Edits to a nanobody at a greasy, acid-edged site on a DUF1858 domain protein

The target is a DUF1858 domain-containing protein, and its binding site poses a mixed chemical problem. Greasy and aromatic side chains sit beside cysteines and a proline-containing loop, while acidic and polar groups lie among them. A binder has to cover the greasy part without stranding the charges. The binder is a nanobody, which presents three variable loops, CDR1 to CDR3, on a conserved framework. Structures and changes in binding alike are computed here, not measured.

Target sequence: MPKITKDTTLAEILKYSEAEKILAKYNLPCLGCPFAKFEMENLKIGEVCKMYNIDLKNLLKELNKIYSK

Starting nanobody sequence: QVQLVESGGGSVQAGGSLRLSCAASGTTDGIVHLGWFRQAPGKEREGVAALRLDLDRTYYADSVKGRFTVSLDNAKNTVYLQMNSLKPEDTALYYCAAYQLLRTPGGRLEEQVYWGQGTQVTVSA

Here is the predicted structure of the unmutated complex.
Amino acid sequence: MPKITKDTTLAEILKYSEAEKILAKYNLPCLGCPFAKFEMENLKIGEVCKMYNIDLKNLLKELNKIYSK
Amino acid sequence: QVQLVESGGGSVQAGGSLRLSCAASGTTDGIVHLGWFRQAPGKEREGVAALRLDLDRTYYADSVKGRFTVSLDNAKNTVYLQMNSLKPEDTALYYCAAYQLLRTPGGRLEEQVYWGQGTQVTVSA
Repeated sequence: MPKITKDTTLAEILKYSEAEKILAKYNLPCLGCPFAKFEMENLKIGEVCKMYNIDLKNLLKELNKIYSK
Repeated sequence: QVQLVESGGGSVQAGGSLRLSCAASGTTDGIVHLGWFRQAPGKEREGVAALRLDLDRTYYADSVKGRFTVSLDNAKNTVYLQMNSLKPEDTALYYCAAYQLLRTPGGRLEEQVYWGQGTQVTVSA
């Protein structure tokens, strides 16, 4: 189970269904919009959090807590 | 609140070119994505090319890379799709789409997606 960092792509994170729930909890926009596929393949989670003023530190903590088991 | 009006579709022989236009009007503030999608009969709608305006990035489907170019005329709020070296496989109904993201007074982000009516592109062998 790979560690998730600011440089992990959305595509890698979204391979795991539990991660999708966490991303939705943090109100990431366009998870289901028509442009989502382009975004997933091209953006890193650190970039996304910066763009949308999302708490990267806590998001990474939650994502990694689930996958550390 | 955003209207998208497409033009430029038509019929062309394989190897030919077409240029699609999509004029955006209305309350266009906050548009983050502008782009082109297509749907052939019996197939799912697929992304063709798109602009990420706030990052000044372009995206292309692998099947059109090197042949299609998406661009924007900011003064006219018009996105274009230049389609070169057309193949019969490019035959589809082409849609313009916009994704708008606005911050409300309460600080929440509101998402809206807008679609044009579609313009038919037909490429004969």

Residues are numbered sequentially along each chain. In the starting model, the binder's CDR3 and framework cover the target's P29, C30, C33, P34 and F35, with Y99 and W115 among the contributors. CDR2 reaches the helices: the binder's R52 and R57 form salt bridges with the target's E39 and E47, L55 touches M51, and A50 sits against F35 and F38. From CDR1, H33 meets F35 and E39.

1. Binding was evaluated for Y to P at position 99, in CDR3, which is predicted to hurt it badly. In the starting design, Y99 hydrogen-bonds to the backbone of the target's C30 and lies against C30, C33 and F35. With P99, the model no longer settles on a reliable pose, so no new contacts can be read. Proline's rigid ring may disturb the loop's shape. The starting design remains the current lead.

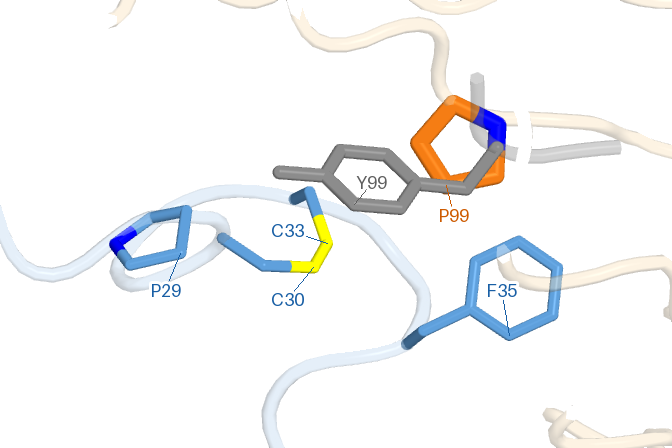
Close-up of Y99P, with the old side chain gray, the new one orange, and the target's P29, C30, C33 and F35 blue. The close-ups each come from a single predicted structure, whose polar contacts are dashed; the text follows the consensus of the predictions, so the two can differ.

2. Tried H to P at position 33, in CDR1; binding to the target holds about steady, per model. H33 touches the target's F35 and E39 and hydrogen-bonds to E39; P33 keeps only F35. Elsewhere, the binder's R57 gains a hydrogen bond to the backbone of N42 and Y59 now touches E39, which may offset the loss. The lead is unchanged.

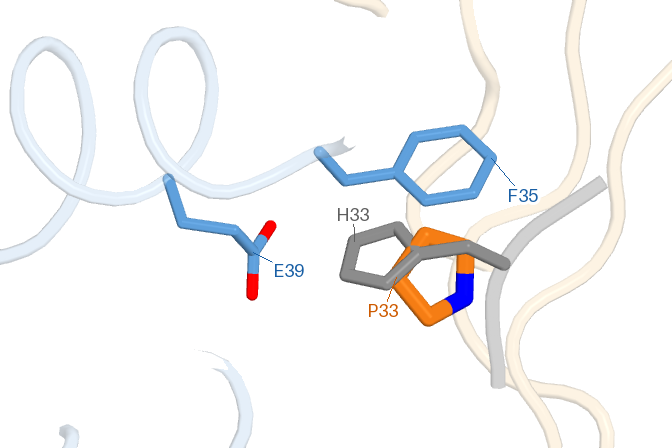
Close-up of H33P, with the target's F35 and E39.

3. So, the H to F variant at position 33 versus the running best: they are predicted to bind about the same. F33 still lies against the target's F35 and E39 but, lacking a polar group on its ring, gives up the hydrogen bond to E39. The binder's F37 gains contact with F38, while Y59 gains E39 and loses N42. These small exchanges may roughly cancel. H33 stays in the lead.

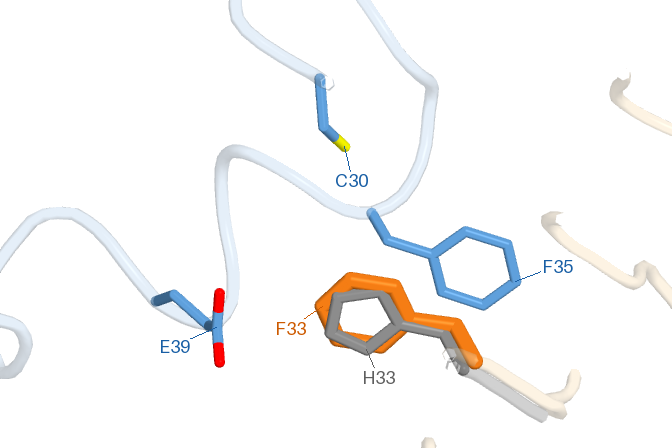
Close-up of H33F, with the target's C30, F35 and E39.

4. So here's the deal with the G to K variant at position 35, in CDR1: it is predicted to bind the target far worse. G35 has no side chain and only grazes the target's F35. With K35, the model finds no pose it can trust. A long, charged chain probably has no comfortable place beside that aromatic surface. The candidate is dropped and G35 stays.

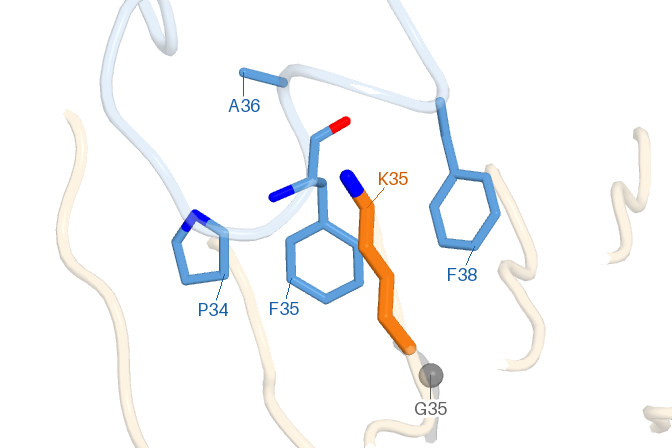
Close-up of G35K, with the variant laid onto the earlier design's pose and the target's P34, F35, A36 and F38 drawn.

5. Binding was evaluated for D to S at position 29, in CDR1, which is predicted to leave it about the same. Neither D29 nor S29 keeps a steady contact with the target, so swapping an acid for a small neutral side chain probably matters little here. The lead does not change.

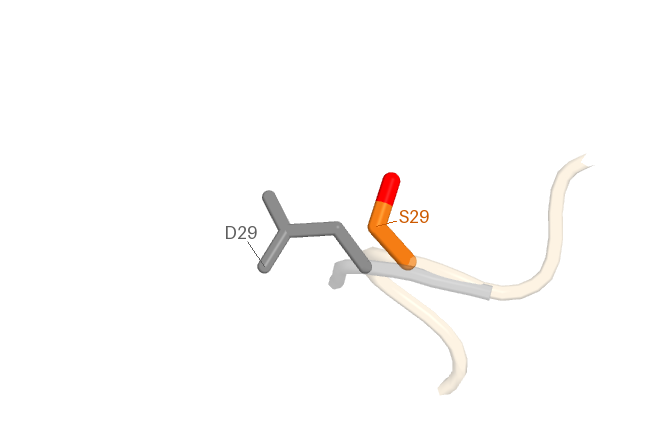
Close-up of D29S, with no target residue close enough to be drawn.

6. Tried L to F at position 55, in CDR2; binding to the target rises, per model. L55 rests against the target's M51, and F55 does the same. The one listed gain is nearby, where the binder's R52 now also lies against Y52. The larger aromatic side chain may cover this greasy patch more fully, though the contacts show little difference at position 55 itself. F55 is carried forward in the new lead.

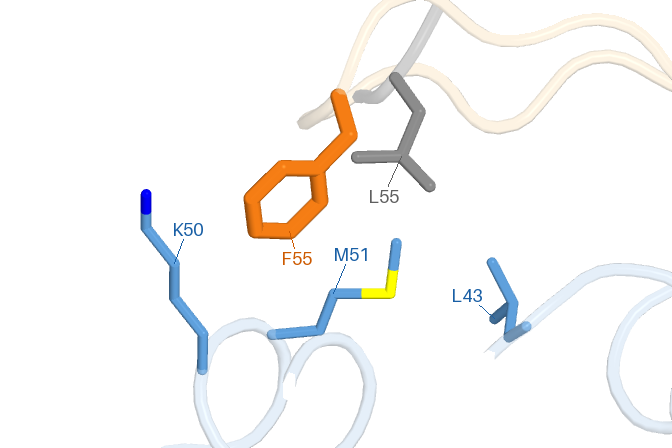
Close-up of L55F, with the target's L43, K50 and M51.

7. So, the D to V variant at position 54, in CDR2, versus the running best: the variant is predicted to bind worse. Neither D54 nor V54 has a steady contact with the target. Nearby, the binder's R57 gains a hydrogen bond to the backbone of N42, while R52 loses its contact with Y52. Losing the acid's charge may unsettle this loop, but the contacts don't settle the matter. D54 stays.

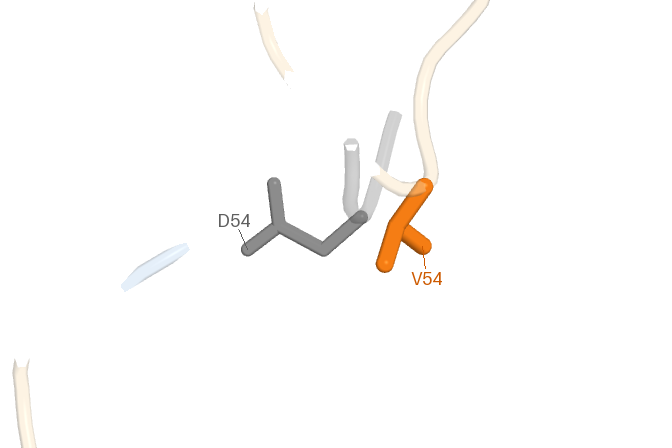
Close-up of D54V, with no target residue close enough to be drawn.

8. So here's the deal with the T to D variant at position 104, in CDR3: it is predicted to bind the target about the same. Neither side chain holds a steady target contact, so the added negative charge probably has little at the interface to act on. T104 stays in the current lead.

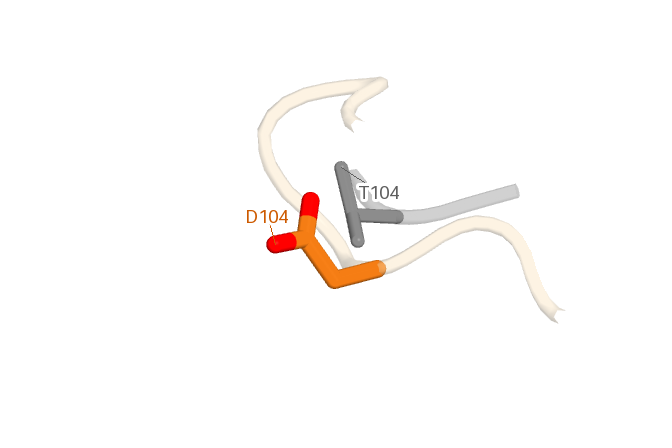
Close-up of T104D, with no target residue close enough to be drawn.

9. Binding was evaluated for R to K at position 57, in CDR2, which is predicted to make little difference. R57 lies against the target's L43 and forms a salt bridge with E47. K57 keeps both and adds contact with M51. Both side chains are long and positively charged, which probably explains why they are interchangeable opposite an acid. The lead keeps R57.

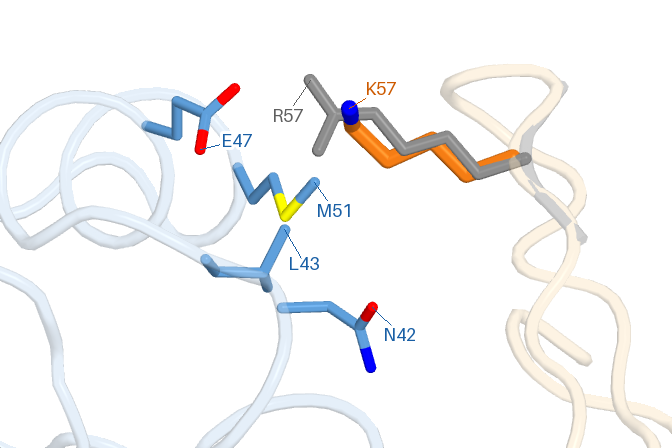
Close-up of R57K, with the target's N42, L43, E47 and M51.

10. Tried A to V at position 50, in CDR2; binding to the target drops, per model. A50 touches the target's F35 and F38, and V50 touches the same pair. The binder's F55 picks up L43 and E47, but R52 loses Y52. Valine's extra bulk may fit poorly in a close-packed spot, although the contacts don't show this directly. A50 stays.

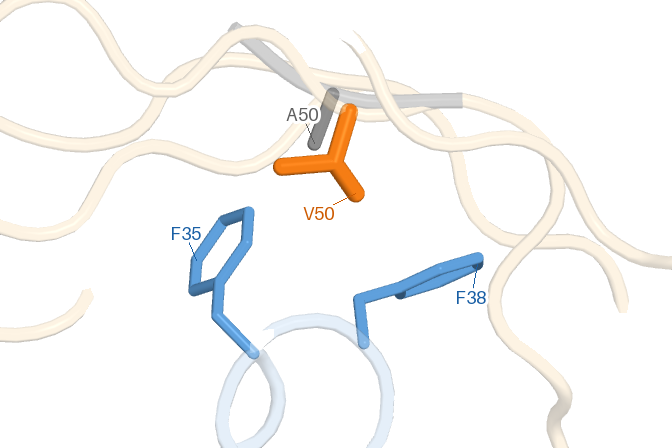
Close-up of A50V, with the target's F35 and F38.

11. So, the A to G variant at position 50 versus the running best: the variant is predicted to bind worse. G50 has no side chain and loses steady contact with the target's F35 and F38. Nearby, the binder's R52 gains L43, and D54 gains contact with M51 and a hydrogen bond to Y52. Those gains apparently do not make up for the missing greasy contact. The lead still carries A50.

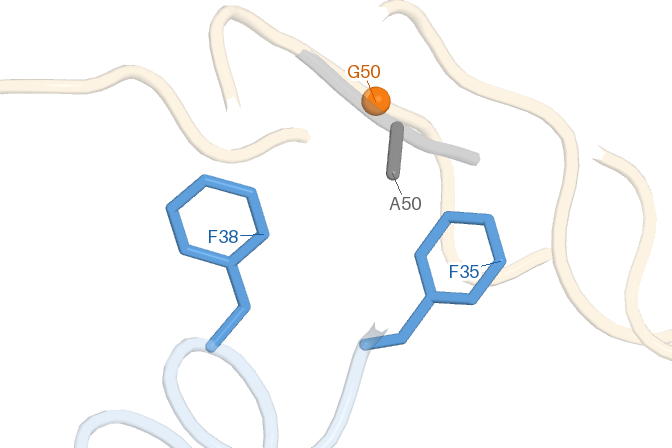
Close-up of A50G, with the target's F35 and F38.

12. So here's the deal with the R to N variant at position 52, in CDR2: it is predicted to bind the target better. R52 forms a salt bridge with the target's E39, lies against M51 and Y52, and hydrogen-bonds to Y52. N52 keeps only a hydrogen bond to E39. Its neighbors gain, however: the binder's D54 touches M51 and hydrogen-bonds to Y52, and F55 reaches L43. The shorter side chain may leave them room. N52 joins F55 in the new lead.

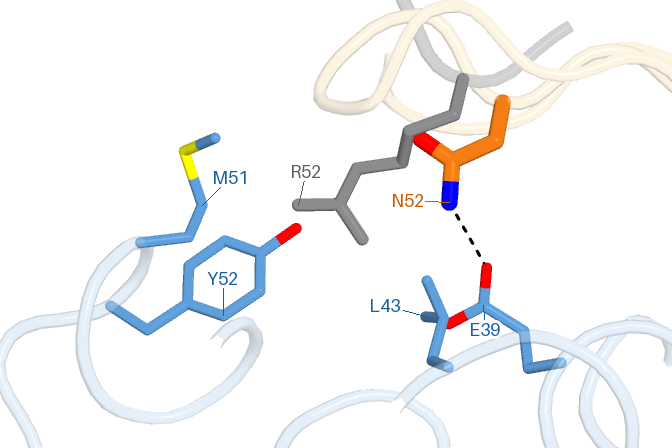
Close-up of R52N, with the target's E39, L43, M51 and Y52.

13. Binding was evaluated for E to D at position 111, in CDR3, which is predicted to leave it about the same. E111 hydrogen-bonds to the backbone of the target's C30. D111 carries the same charge on a shorter chain and only grazes C30. The binder's Y99 gains contact with P29, which may compensate. E111 stays.

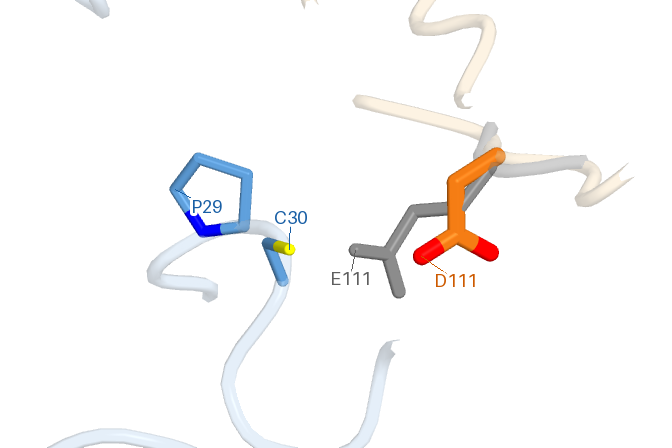
Close-up of E111D, with the target's P29 and C30.

14. Tried H to W at position 33, in CDR1; binding to the target holds about steady, per model. W33 keeps H33's contacts with the target's F35 and E39, including the hydrogen bond to E39, and its larger aromatic surface adds F38. Elsewhere the binder loses N52's hydrogen bond to E39, F55's contact with Y52 and R57's hydrogen bond to the backbone of N42. The gain and losses may balance. The lead keeps H33.

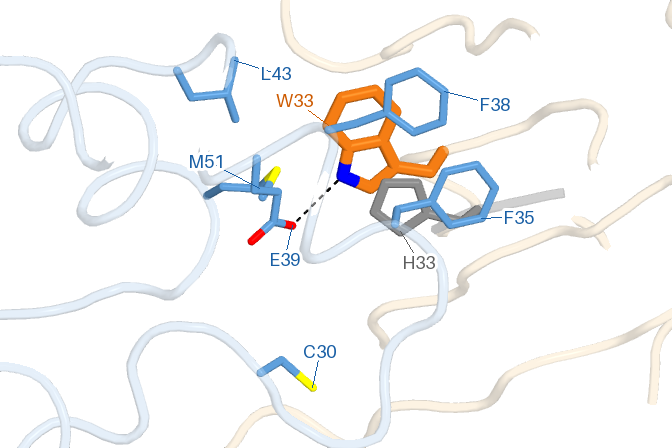
Close-up of H33W, with the target's C30, F35, F38, E39, L43 and M51.

15. So, the F to V variant at position 55, in CDR2, versus the running best: the variant is predicted to bind far worse. In this lead, F55 touches the target's L43, E47, V48, M51 and Y52; V55 keeps only M51. The binder's D54 also loses its hydrogen bond to Y52. Valine is greasy too, but probably too small to span the patch. F55 stays.

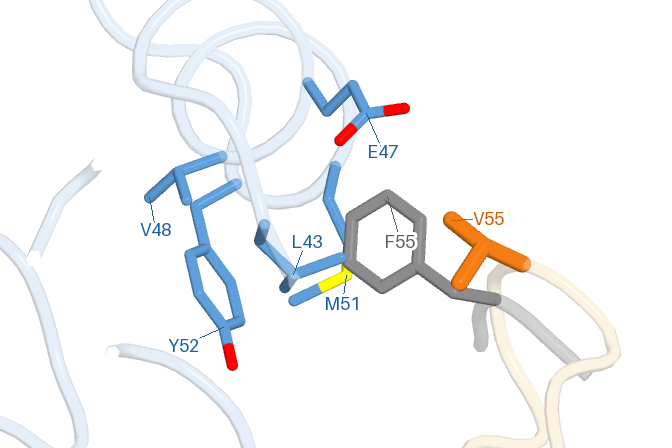
Close-up of F55V, with the target's L43, E47, V48, M51 and Y52.

16. So here's the deal with the G to N variant at position 35, in CDR1: it is predicted to bind the target far worse. Where G35 only grazes the target's F35, N35 presses against it. The binder's N52 gains contact with E39, E111 with P29 and V113 with F35, but A50 loses F35 and R57 loses its hydrogen bond to the backbone of N42. Even a modest polar side chain may crowd this spot. G35 stays.

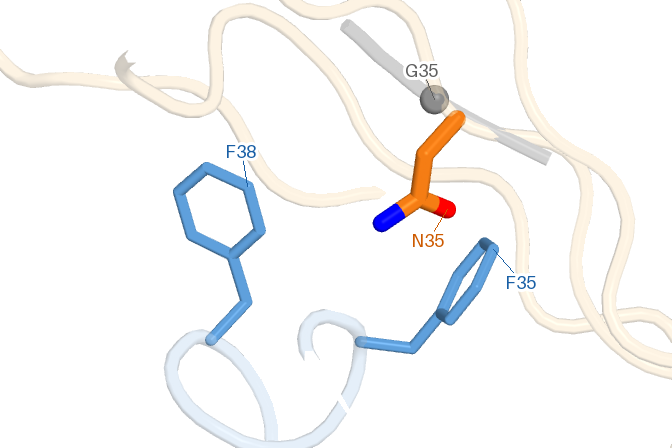
Close-up of G35N, with the target's F35 and F38.

17. Binding was evaluated for L to S at position 109, in CDR3, which is predicted to make little difference. L109 has only marginal contact with the target's N27 and Y52, and the smaller, polar S109 has none that is steady. With so little contact to lose, the neutral result is unsurprising. The lead keeps L109.

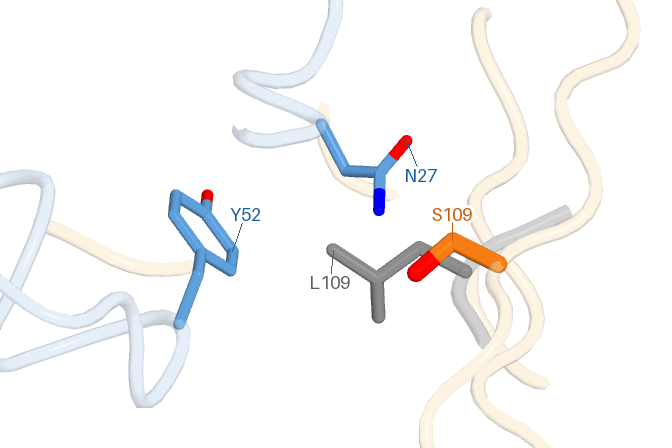
Close-up of L109S, with the target's N27 and Y52.

18. Tried Y to N at position 59, in CDR2; binding to the target holds about steady, per model. Y59 lies against the target's F38 and N42. N59 still touches F38 and hydrogen-bonds to E39 and N42. New polar contacts may make up for the lost aromatic ring. Y59 stays in the lead.

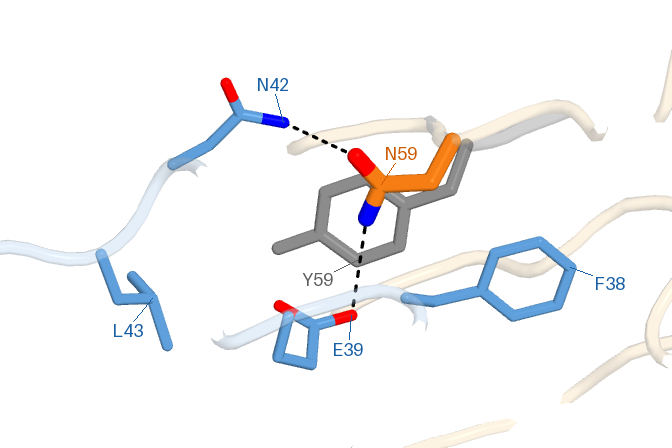
Close-up of Y59N, with the target's F38, E39, N42 and L43.

19. So, the Y to T variant at position 99, in CDR3, versus the running best: the variant is predicted to bind better. Y99 hydrogen-bonds to the backbone of the target's C30 and touches C30, C33 and F35; T99 keeps only C33 and F35. Elsewhere, the binder's H33 gains C30, R108 gains N27, and L109 gains a hydrogen bond from its own backbone to N27. The smaller side chain may let its surroundings settle closer. T99 is carried forward with F55 and N52.

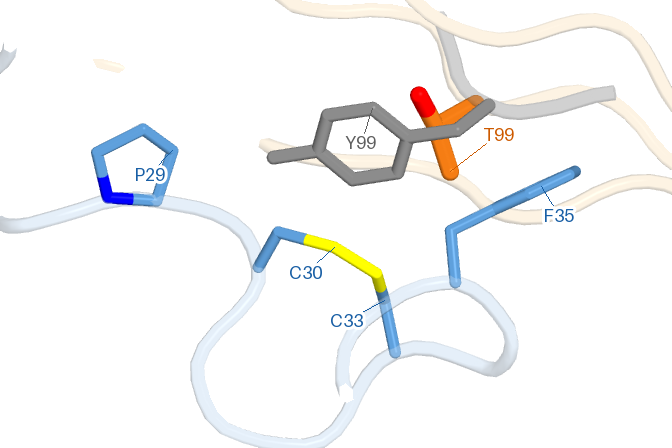
Close-up of Y99T, with the target's P29, C30, C33 and F35.

The overall best is this last candidate, which combines L to F at position 55, R to N at position 52 and Y to T at position 99. It is predicted to bind far better than the starting design, and its modelled interface is a confident one.

Final nanobody sequence: QVQLVESGGGSVQAGGSLRLSCAASGTTDGIVHLGWFRQAPGKEREGVAALNLDFDRTYYADSVKGRFTVSLDNAKNTVYLQMNSLKPEDTALYYCAATQLLRTPGGRLEEQVYWGQGTQVTVSA

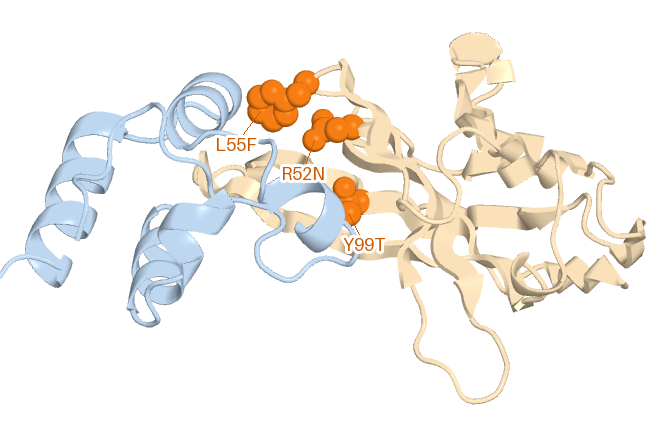
The whole final complex, with the target pale blue, the binder pale orange, and the side chains that differ from the start shown as orange spheres.

What this target wants, as far as the predictions go, is a greasy center with well-placed polar contacts around it. Position 55 favors a large aromatic side chain over the target's L43, V48 and M51; leucine ranks lower and valine much lower. Position 50 favors alanine against F35 and F38, since both the larger valine and the bare glycine weaken predicted binding. Position 35 favors glycine: lysine and asparagine are both strongly disfavored, so side chains there are best avoided.

The polar positions are less uniform. At 52, a short neutral asparagine is favored over arginine, even at the cost of a salt bridge with E39. At 54, aspartate is favored over valine, and in the final model it hydrogen-bonds to Y52. At 57, a long positive side chain suits E47, with arginine and lysine predicted to be equivalent. Position 99 favors threonine over tyrosine and strongly disfavors proline, so a lost contact there need not mean weaker binding.

Other positions look forgiving. Proline, phenylalanine and tryptophan all match histidine at 33, and the single changes tried at 29, 59, 104, 109 and 111 are predicted to be neutral. F37, A97, L101, V113 and W115 also touch the target in the final model, but they were never varied, so their importance remains an open question.